Antibody substitutions against an ArsR/SmtB family regulator

A glutamate on a target helix stood out at this site, with both chains of the starting antibody Fv gathered around it. The target was a metalloregulator ArsR/SmtB family transcription factor from the Bacillus amyloliquefaciens group.

Target sequence: MEKAEINHIIDFLKLLSDKSKFKILILLSHKKMYANEIAEQLNLTNATISHHMRILTLQGLVESTRNQNKTYYYLNSSKFDSLLNGLLKKFKAVPGLDGDE

Starting Fv: VH: DVQLQESGPSLVKPSQTLSLTCSVTGDSISLFQWSWIRKFPGNRLEYMGFVSYLVGPIYNPSLKSRISITRDTSKNQYYLDLNSVTTEDTATYYCANGIPDYWGQGTLVTVSA VL: DIVLTQSPATLSVTPGNSVSLSCRASQSISDNLHWYQQKSHESPRLLIKYADIRESGIPSRFSGSGSGTDFTLSINSVETEDFGMYFCQQSNSQPFTFGGGTKLEIK

Predicted starting complex, target first:
């Protein structure tokens, strides 16, 4: 149970450690974007973006839809925030209890 | 909405450096590509390059040894420096953002002795 | 560099008629092709992005099509405000490049 939660956090950190995935998540935190636009903004090929987006989608961090024959990506904000809060909880196990211990 | 405005000299002598400023309002210049494009007499457009926080500057190879695009996020401005200009650099210079989907009004720069 | 060849160079049209403007790329650019309108003394205005997506605020009489190397901008029932220059631009590979333009003028 706790091992499964830590493993999810570690998997999240592994995704963030990839420069391209990190940059993609930064862009999508600001707006929804077409795959072509992400590739252009990061100066990467469409094939490279497709690879990263497949992984980020499988991990539940991004979602996609089709709009006029284009794939349109956006951040799964609730999943992203949940993972960030989970990470913070592990580092701040007793931060509000420092005076009450 | 994003607004871009070019400023700088309208006349530059050959061999000098052309320096232009783009002032941006309505959005931060921190993340996306911010570019310079010029239009020569005769309606030929040239994409000069861009600056981006995520990928750094990328320049048109035809200008690579002469061009520098930099930014100051605290002023929300970005800049073009084009060294060793000749009369062939006479053009209307635009700053632009996005695809680009936002363009400045353009500023004509004449290079002549 | 990827060369974009626009044709025709000049297109004379009577308002109310429909026209098509061509842009051909020297190699495949997928759908990374954008169309701009530029009227005298104005900055370029984005009409169509990624071959066939109309930019917000652009009239529905403008449409784009194509993929790979051959692209078309269509204007149904040209209006007098549509006269000016039209440019295509590719964002597939650096350096990004523009076509030479098509002048749309009243017949």
């Amino acid at each position: 149970m706790e091992k499964a939660e830590i493993n999810h956090i570690i998997d999240f950190l592994k995704l963030l450690s990839d420069k391209s995935k990190f940059k993609i998540l930064i862009l999508l935190s600001h707006k929804k974007m077409y795959a072509n636009e992400i590739a252009e903004q990061l100066n990467l090929t469409n094939a490279t973006i497709s690879h990263h987006m497949r992984i980020l989608t499988l991990q539940g961090l991004v979602e996609s839809t089709r709009n006029q024959n284009k794939t349109y990506y956006y951040l799964n904000s609730s999943k992203f925030d949940s993972l960030l809060n989970g990470l913070l909880k592990k580092f701040k196990a007793v931060p509000g209890l420092d005076g009450d211990e | 909405d994003v607004q871009l405005q070019e400023s700088g000299p309208s006349l530059v002598k050959p061999s000098q450096t052309l320096s232009l400023t783009c002032s941006v309002t309505g959005d931060s210049i921190s993340l996306f590509q911010w570019s310079w494009i010029r239009k020569f007499p005769g309606n030929r457009l040239e994409y000069m390059g861009f600056v981006s926080y995520l990928v750094g500057p990328i320049y048109n190879p035809s200008l690579k040894s002469r061009i520098s695009i930099t930014r100051d996020t605290s002023k929300n401005q970005y800049y073009l420096d084009l060294n060793s200009v000749t009369t062939e650099d006479t053009a209307t210079y635009y700053c632009a953002n996005g695809i680009p989907d936002y363009w400045g009004q353009g500023t004509l720069v004449t290079v002549s002795a | 560099d990827i060369v974009l060849t626009q044709s025709p160079a000049t297109l004379s049209v009577t308002p109310g008629n429909s026209v098509s403007l061509s842009c051909r790329a020297s190699q495949s650019i997928s759908d990374n092709l954008h169309w701009y309108q530029q009227k005298s003394h104005e900055s370029p205005r984005l009409l169509i992005k990624y071959a066939d997506i109309r930019e917000s605020g652009i009239p529905s009489r403008f449409s784009g099509s194509g993929s790979g190397t051959d692209f078309t901008l269509s204007i149904n029932s040209v209006e007098t405000e549509d006269f000016g220059m039209y440019f295509c631009q590719q964002s597939n590979s650096q350096p990004f490049t523009f076509g030479g333009g098509t002048k749309l003028e009243i017949k």

All structures were predicted, and every verdict on binding came from scoring their interfaces rather than from measurement. H: and L: mark the antibody's heavy and light chains, each numbered sequentially, and unprefixed residues belong to the target. Each mutant was built from and compared with the current lead, initially the starting Fv.

1. With tyrosine in place of both H:Ile99 and L:Phe96, the mutant outperformed the start in silico. In CDR-H3, a faint contact with Glu40 gave way to a ring resting against Glu37. L:Tyr96, in CDR-L3, touched Glu40 less than phenylalanine had, but L:Ser91 gained a hydrogen bond to it. Either substitution could have been responsible, and both entered the current lead.

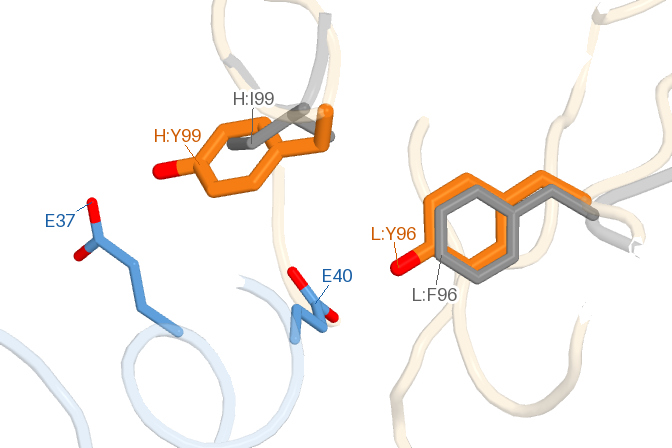
Tyrosine in place of H:Ile99 and L:Phe96 near Glu37 and Glu40, with old side chains gray, new ones orange and target residues blue. Throughout, dashed lines are the polar contacts of just the one model drawn; the description keeps to bonds found in a majority of the models.

2. Isoleucine in place of H:Phe32 and valine in place of L:Ile53 were together computed to be unfavorable. The CDR-H1 phenylalanine had lain against Leu27, His30, Lys31, Met33 and Gln41, and the CDR-L2 isoleucine against Tyr34, Gln68 and Lys70. The mutant could not be placed reliably, leaving the cause open.

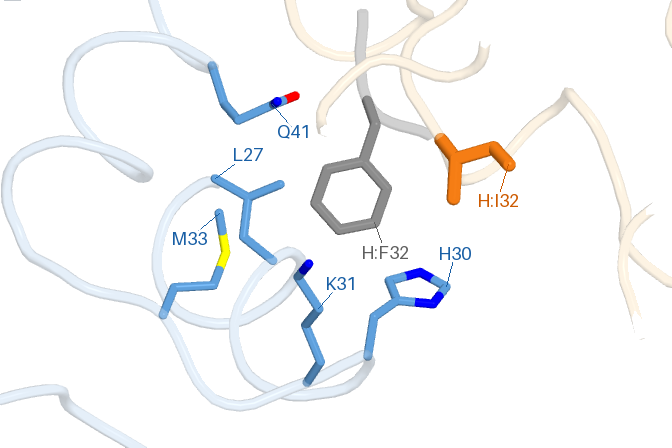
Isoleucine in place of H:Phe32, with Leu27, His30, Lys31, Met33 and Gln41.

3. Predicted binding was much weaker with proline in place of H:Ile58 and glycine in place of L:Ile53. The former isoleucine, in CDR-H2, had met Asn43. Glycine offered no side chain to cover Tyr34 and Lys70, a possible cost, though no trustworthy pose emerged to show it.

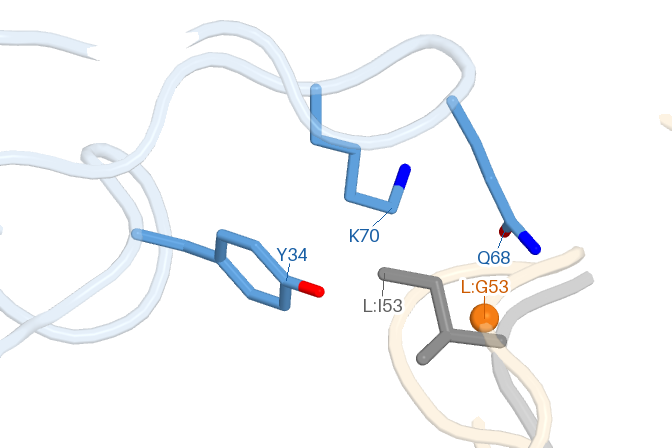
Glycine in place of L:Ile53, with Tyr34, Gln68 and Lys70.

4. Threonine in place of H:Ile58, with asparagine in place of L:Tyr50, was predicted to be very harmful. The CDR-L2 tyrosine had spanned Asn36, Glu37 and Glu40, hydrogen-bonding to Glu40 and the Glu37 backbone. Asparagine was probably too short to do the same, but this pose was also uncertain.

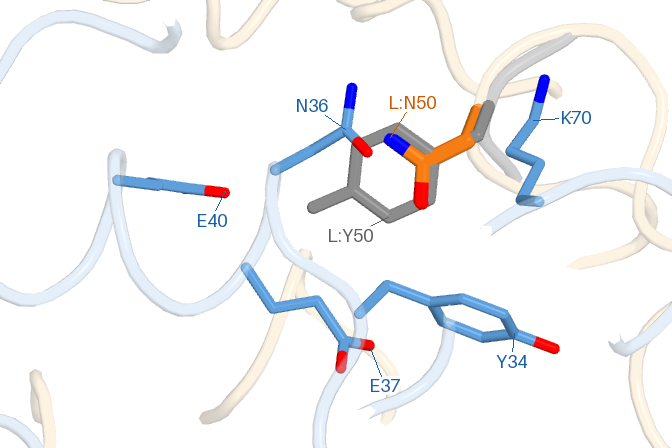
Asparagine in place of L:Tyr50, with Tyr34, Asn36, Glu37, Glu40 and Lys70.

5. Lysine in place of H:Leu31 and isoleucine in place of L:Asp31 left predicted binding essentially unchanged. The lysine kept the contact with His30 but lost Ile26, which H:Leu54 picked up. In CDR-L1, simple packing replaced a hydrogen bond to Asn36 and a salt bridge to Lys70, suggesting that those bonds were replaceable. Neither substitution was kept.

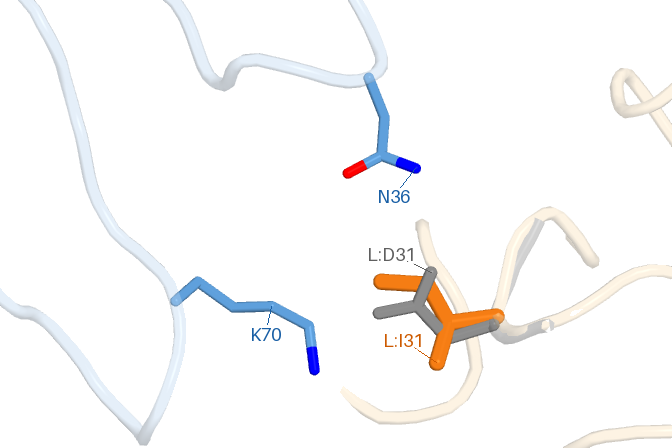
Isoleucine in place of L:Asp31, with Asn36 and Lys70.

6. Tyrosine in place of H:Leu31 and arginine in place of H:Pro100 were jointly predicted to stabilize the complex. The tyrosine covered Ile26 and His30, as leucine had. Proline had made no lasting contact, whereas arginine formed a salt bridge with Glu40, and the neighboring H:Gly98 backbone gained a hydrogen bond to Gln41. Charge pairing was a plausible, though not isolated, explanation. Both were carried forward.

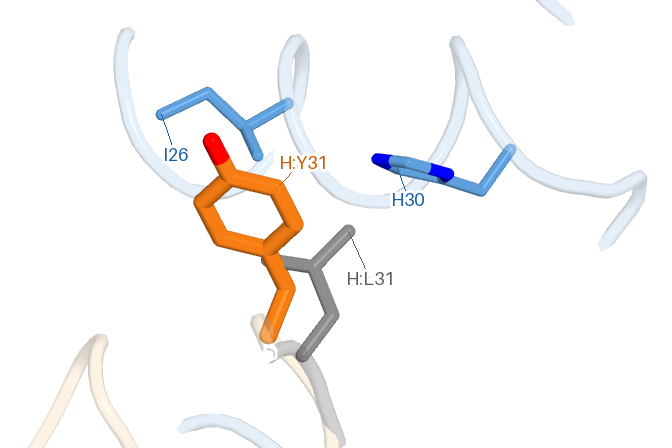
Tyrosine in place of H:Leu31, with Ile26 and His30.

7. Isoleucine in place of H:Phe32, now with lysine in place of H:Gln33, was computed to be favorable. Isoleucine retained only Gln41 from the phenylalanine's broad patch, but H:Tyr99 extended onto Met33 and Gln41. Lysine kept the hydrogen bond to the Glu40 backbone and its own backbone bond to Gln41, while its long side chain reached a new partner, Asn43. This became the current lead, showing that the isoleucine from mutant 2 could be accommodated in another setting.

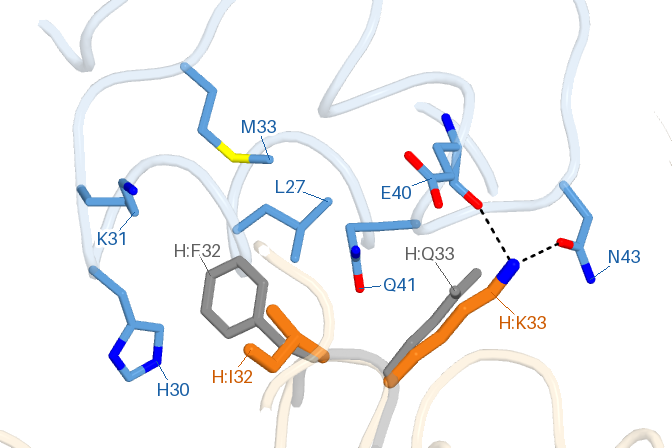
Isoleucine in place of H:Phe32 and lysine in place of H:Gln33, with Leu27, His30, Lys31, Met33, Glu40, Gln41 and Asn43.

8. A mutant with glycine in place of H:Lys33 and leucine in place of L:Arg54 underperformed in silico. Glycine only grazed Gln41, without the lysine's hydrogen bonds to Glu40, Gln41 and Asn43, which seemed the likelier cost. In CDR-L2, the backbone bond from L:54 to Gln68 also faded.

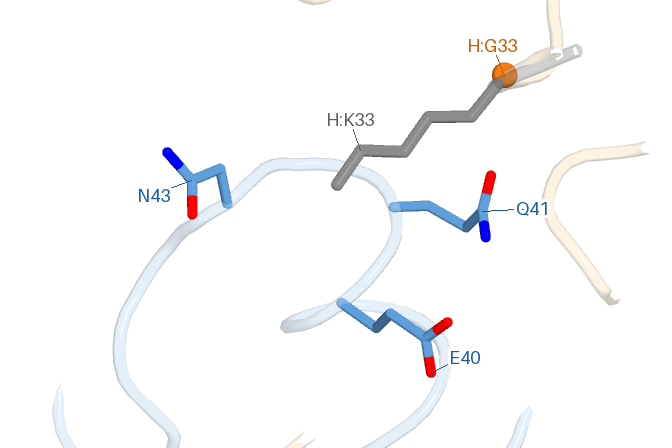
Glycine in place of H:Lys33, with Glu40, Gln41 and Asn43.

9. Arginine in place of L:Ser91 and alanine in place of L:Tyr96 were predicted to destabilize the complex severely. Where serine had by now only brushed Glu40, arginine formed a salt bridge, but H:Arg100 lost its own. Alanine gave up the packing and hydrogen bond that tyrosine had come to make with Glu40. The extra positive charge apparently just displaced an existing partner.

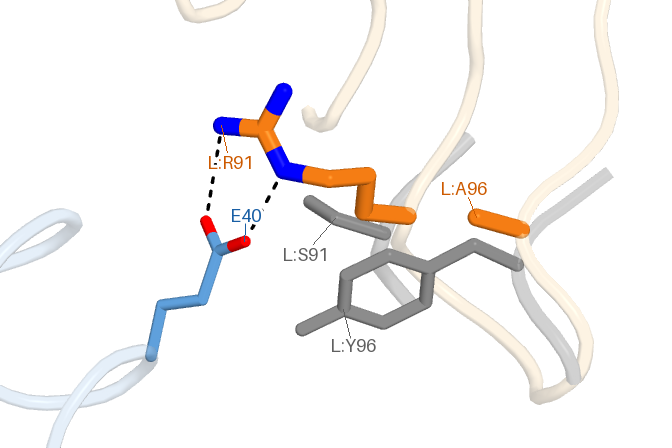
Arginine in place of L:Ser91 and alanine in place of L:Tyr96, beside Glu40.

10. Arginine in place of H:Tyr99, with aspartate in place of L:Tyr96, was computed to be highly unfavorable. Arginine left Met33 and Gln41 and paired with Glu37, which lost its salt bridge to the framework residue L:Lys49. Aspartate put a negative charge beside Glu40, where repulsion would be expected.

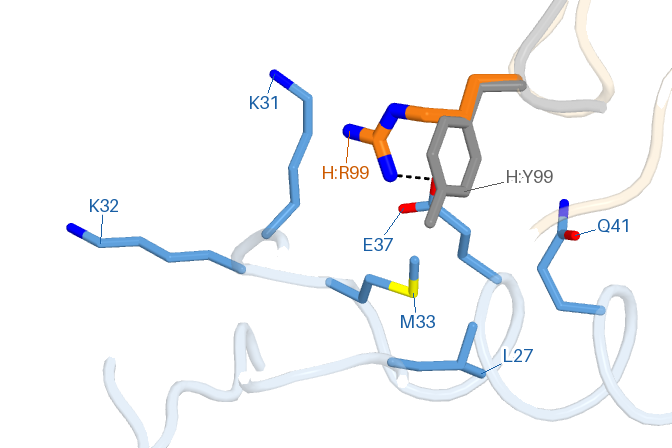
Arginine in place of H:Tyr99, with Leu27, Lys31, Lys32, Met33, Glu37 and Gln41.

11. Threonine in place of H:Ser30, glycine in place of both H:Ile58 and L:Ser30, and leucine in place of L:Arg54 were collectively predicted to be helpful. The threonine and glycines made no persistent target contact, and leucine preserved the backbone bond to Gln68. L:Gln94 gained a hydrogen bond to Asn43, but the contacts otherwise explained little. All four joined the current lead.

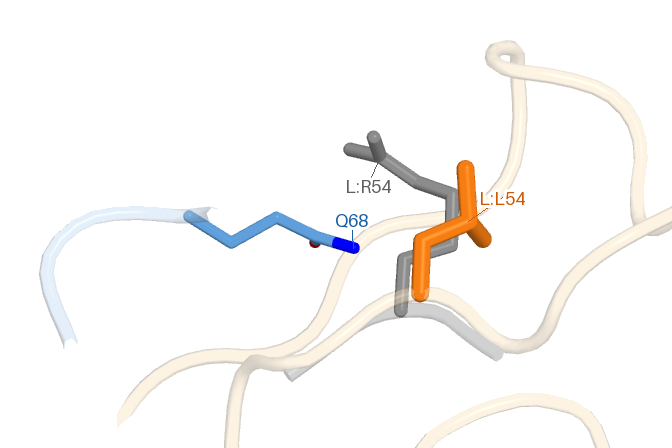
Leucine in place of L:Arg54, beside Gln68.

12. Leucine in place of H:Phe50, glutamate in place of H:Tyr99, tyrosine in place of L:Leu54 and asparagine in place of L:Tyr96 made predicted binding far weaker. Glutamate abandoned Lys31, Met33 and Gln41 and sat near the like-charged Glu40. The pose shifted, and H:Lys33 lost its bond to the Glu40 backbone. Asparagine still hydrogen-bonded to Glu40 but lacked the ring's packing, while H:50 stayed marginal and L:54 kept its backbone bond.

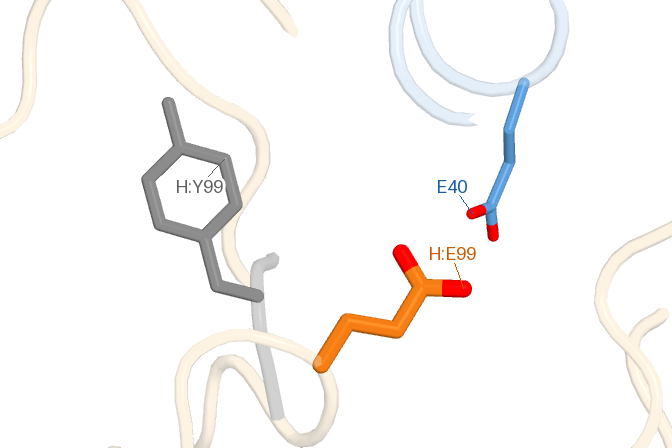
Glutamate in place of H:Tyr99 near Glu40, with the old binder laid onto the new pose.

13. With lysine in place of H:Ile32, leucine in place of H:Tyr99, tyrosine in place of L:Ile53 and histidine in place of L:Tyr96, the mutant underperformed badly in silico. L:Tyr53 added hydrogen bonds to Tyr34 and Asn67. However, H:Leu99 moved from Lys31, Met33 and Gln41 to Glu37 and Glu40, H:Lys32 hardly reached Gln41, and histidine made no hydrogen bond to Glu40. Central losses seemingly outweighed peripheral gains.

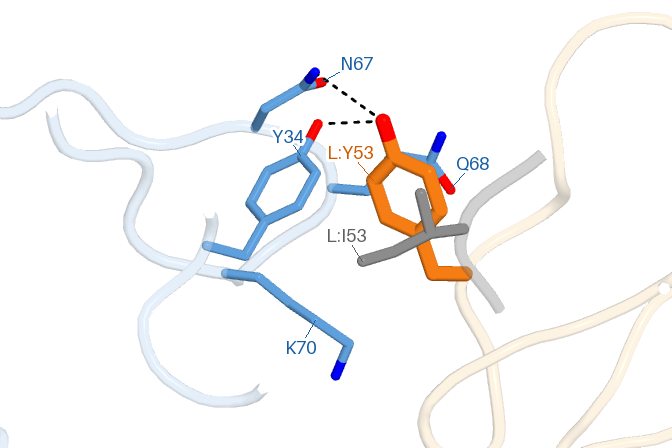
Tyrosine in place of L:Ile53, with Tyr34, Asn67, Gln68 and Lys70.

14. Leucine in place of H:Tyr31, serine in place of both H:Lys33 and H:Tyr99, and glutamate in place of H:Tyr53 were predicted to be very harmful. Leucine lost His30, and H:53 remained out of contact. H:Ser33 merely skimmed Gln41, while H:Ser99 traded broad packing for a hydrogen bond to Glu37. The serines were probably too small to fill the space around Gln41.

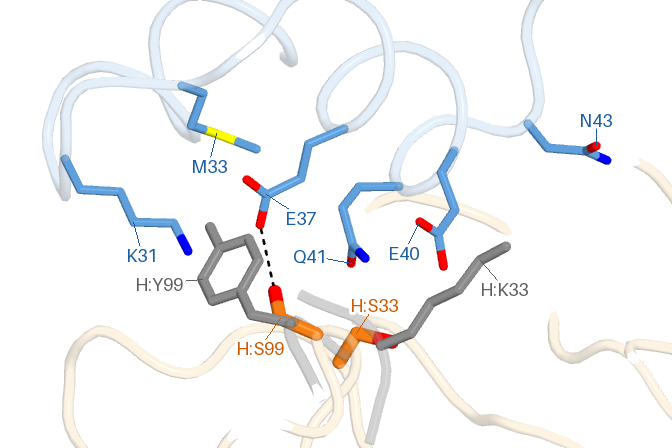
Serine in place of H:Tyr99 and H:Lys33, with Lys31, Met33, Glu37, Glu40, Gln41 and Asn43.

15. Predicted binding weakened with leucine in place of H:Arg100, L:Tyr50 and L:Ile53, plus histidine in place of L:Leu54. Glu40 lost both the arginine's salt bridge and the tyrosine's hydrogen bond, neither of which leucine could supply, although H:Lys33 now paired with it. L:Leu50 turned toward Tyr34 and Lys70, L:Leu53 roughly matched isoleucine, and histidine dropped the Gln68 bond.

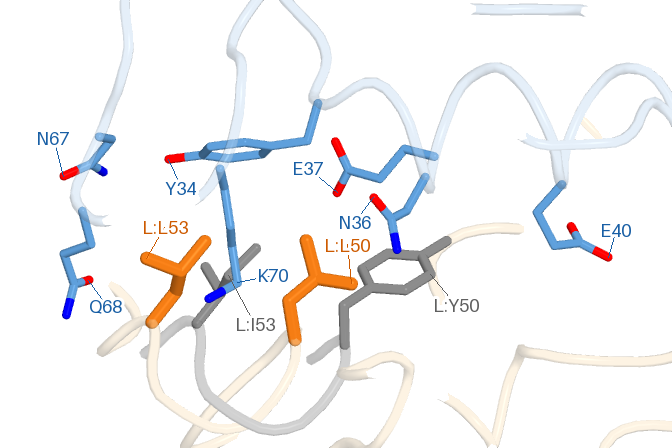
Leucine in place of L:Tyr50 and L:Ile53, with Tyr34, Asn36, Glu37, Glu40, Asn67, Gln68 and Lys70.

16. Leucine in place of H:Lys33 and arginine in place of L:Leu54 were computed to be unfavorable. Leucine kept the packing and backbone bond at Gln41 but had no polar tip for Asn43 or the Glu40 backbone, suggesting that bulk alone was insufficient. Arginine did not hold Gln68, and L:Tyr96 lost its hydrogen bond to Glu40.

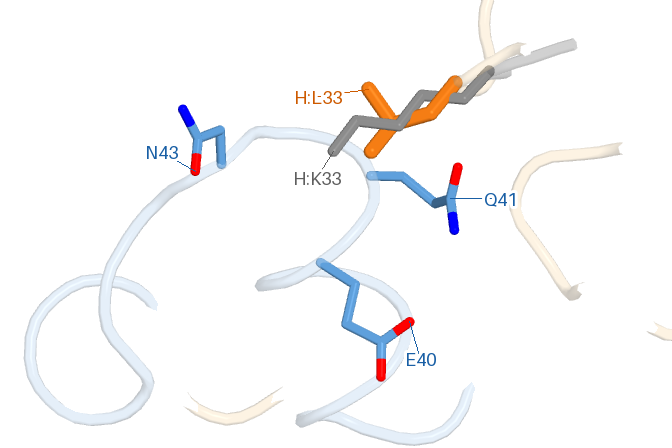
Leucine in place of H:Lys33, with Glu40, Gln41 and Asn43.

17. Leucine in place of H:Tyr31, with arginine in place of H:Lys33, was predicted to destabilize the complex. Leucine added Ile26 and Leu27 to the His30 contact. Arginine reproduced the lysine's hydrogen bonds but leaned on Glu40 rather than Gln41, and L:Gln94 lost Asn43. These modest differences did not clearly account for the result.

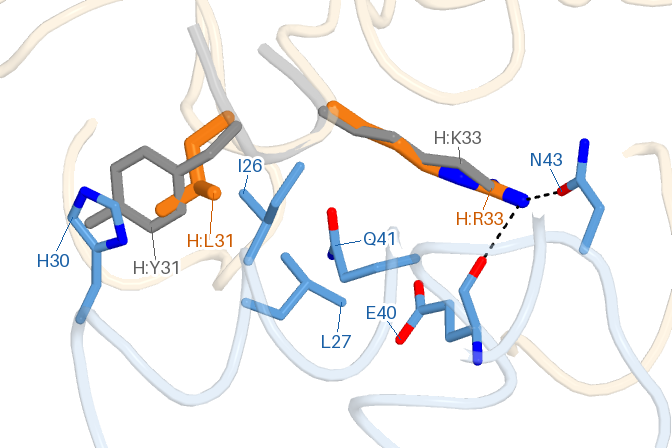
Arginine in place of H:Lys33 and leucine in place of H:Tyr31, with Ile26, Leu27, His30, Glu40, Gln41 and Asn43.

Mutant 11, which included the substitutions of mutants 1, 6 and 7, was the best overall. It far outperformed the start in silico, and its interface was predicted with confidence.

Final Fv: VH: DVQLQESGPSLVKPSQTLSLTCSVTGDSITYIKWSWIRKFPGNRLEYMGFVSYLVGPGYNPSLKSRISITRDTSKNQYYLDLNSVTTEDTATYYCANGYRDYWGQGTLVTVSA VL: DIVLTQSPATLSVTPGNSVSLSCRASQSIGDNLHWYQQKSHESPRLLIKYADILESGIPSRFSGSGSGTDFTLSINSVETEDFGMYFCQQSNSQPYTFGGGTKLEIK

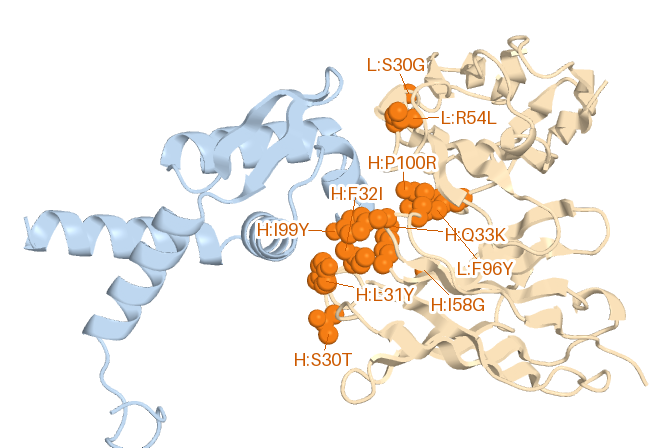
The final complex, with the target pale blue, the binder pale orange and side chains that differ from the start as orange spheres.

The predictions favored an interface centered on Glu40, Gln41 and Asn43, although substitutions always came in groups and individual credit remained an inference. Glu40 was best served by arginine at H:100 and hydrogen-bonding tyrosines at L:50 and L:96. Tyrosine at H:99 covered Lys31, Met33 and Gln41, while H:33 suited lysine, long enough to lie along Gln41 and bond to Asn43. Around this core, the favored design kept nonpolar side chains at H:54 and H:55 against Leu42, and isoleucine at L:53 against Tyr34 and Lys70. H:Ile58 appeared dispensable, and L:Asp31 replaceable.

The predictions disfavored acidic side chains near Glu40, small or purely nonpolar residues at H:33, and every tested replacement of the tyrosines at H:99, L:50 and L:96. New salt bridges that merely displaced existing ones did not rescue predicted binding.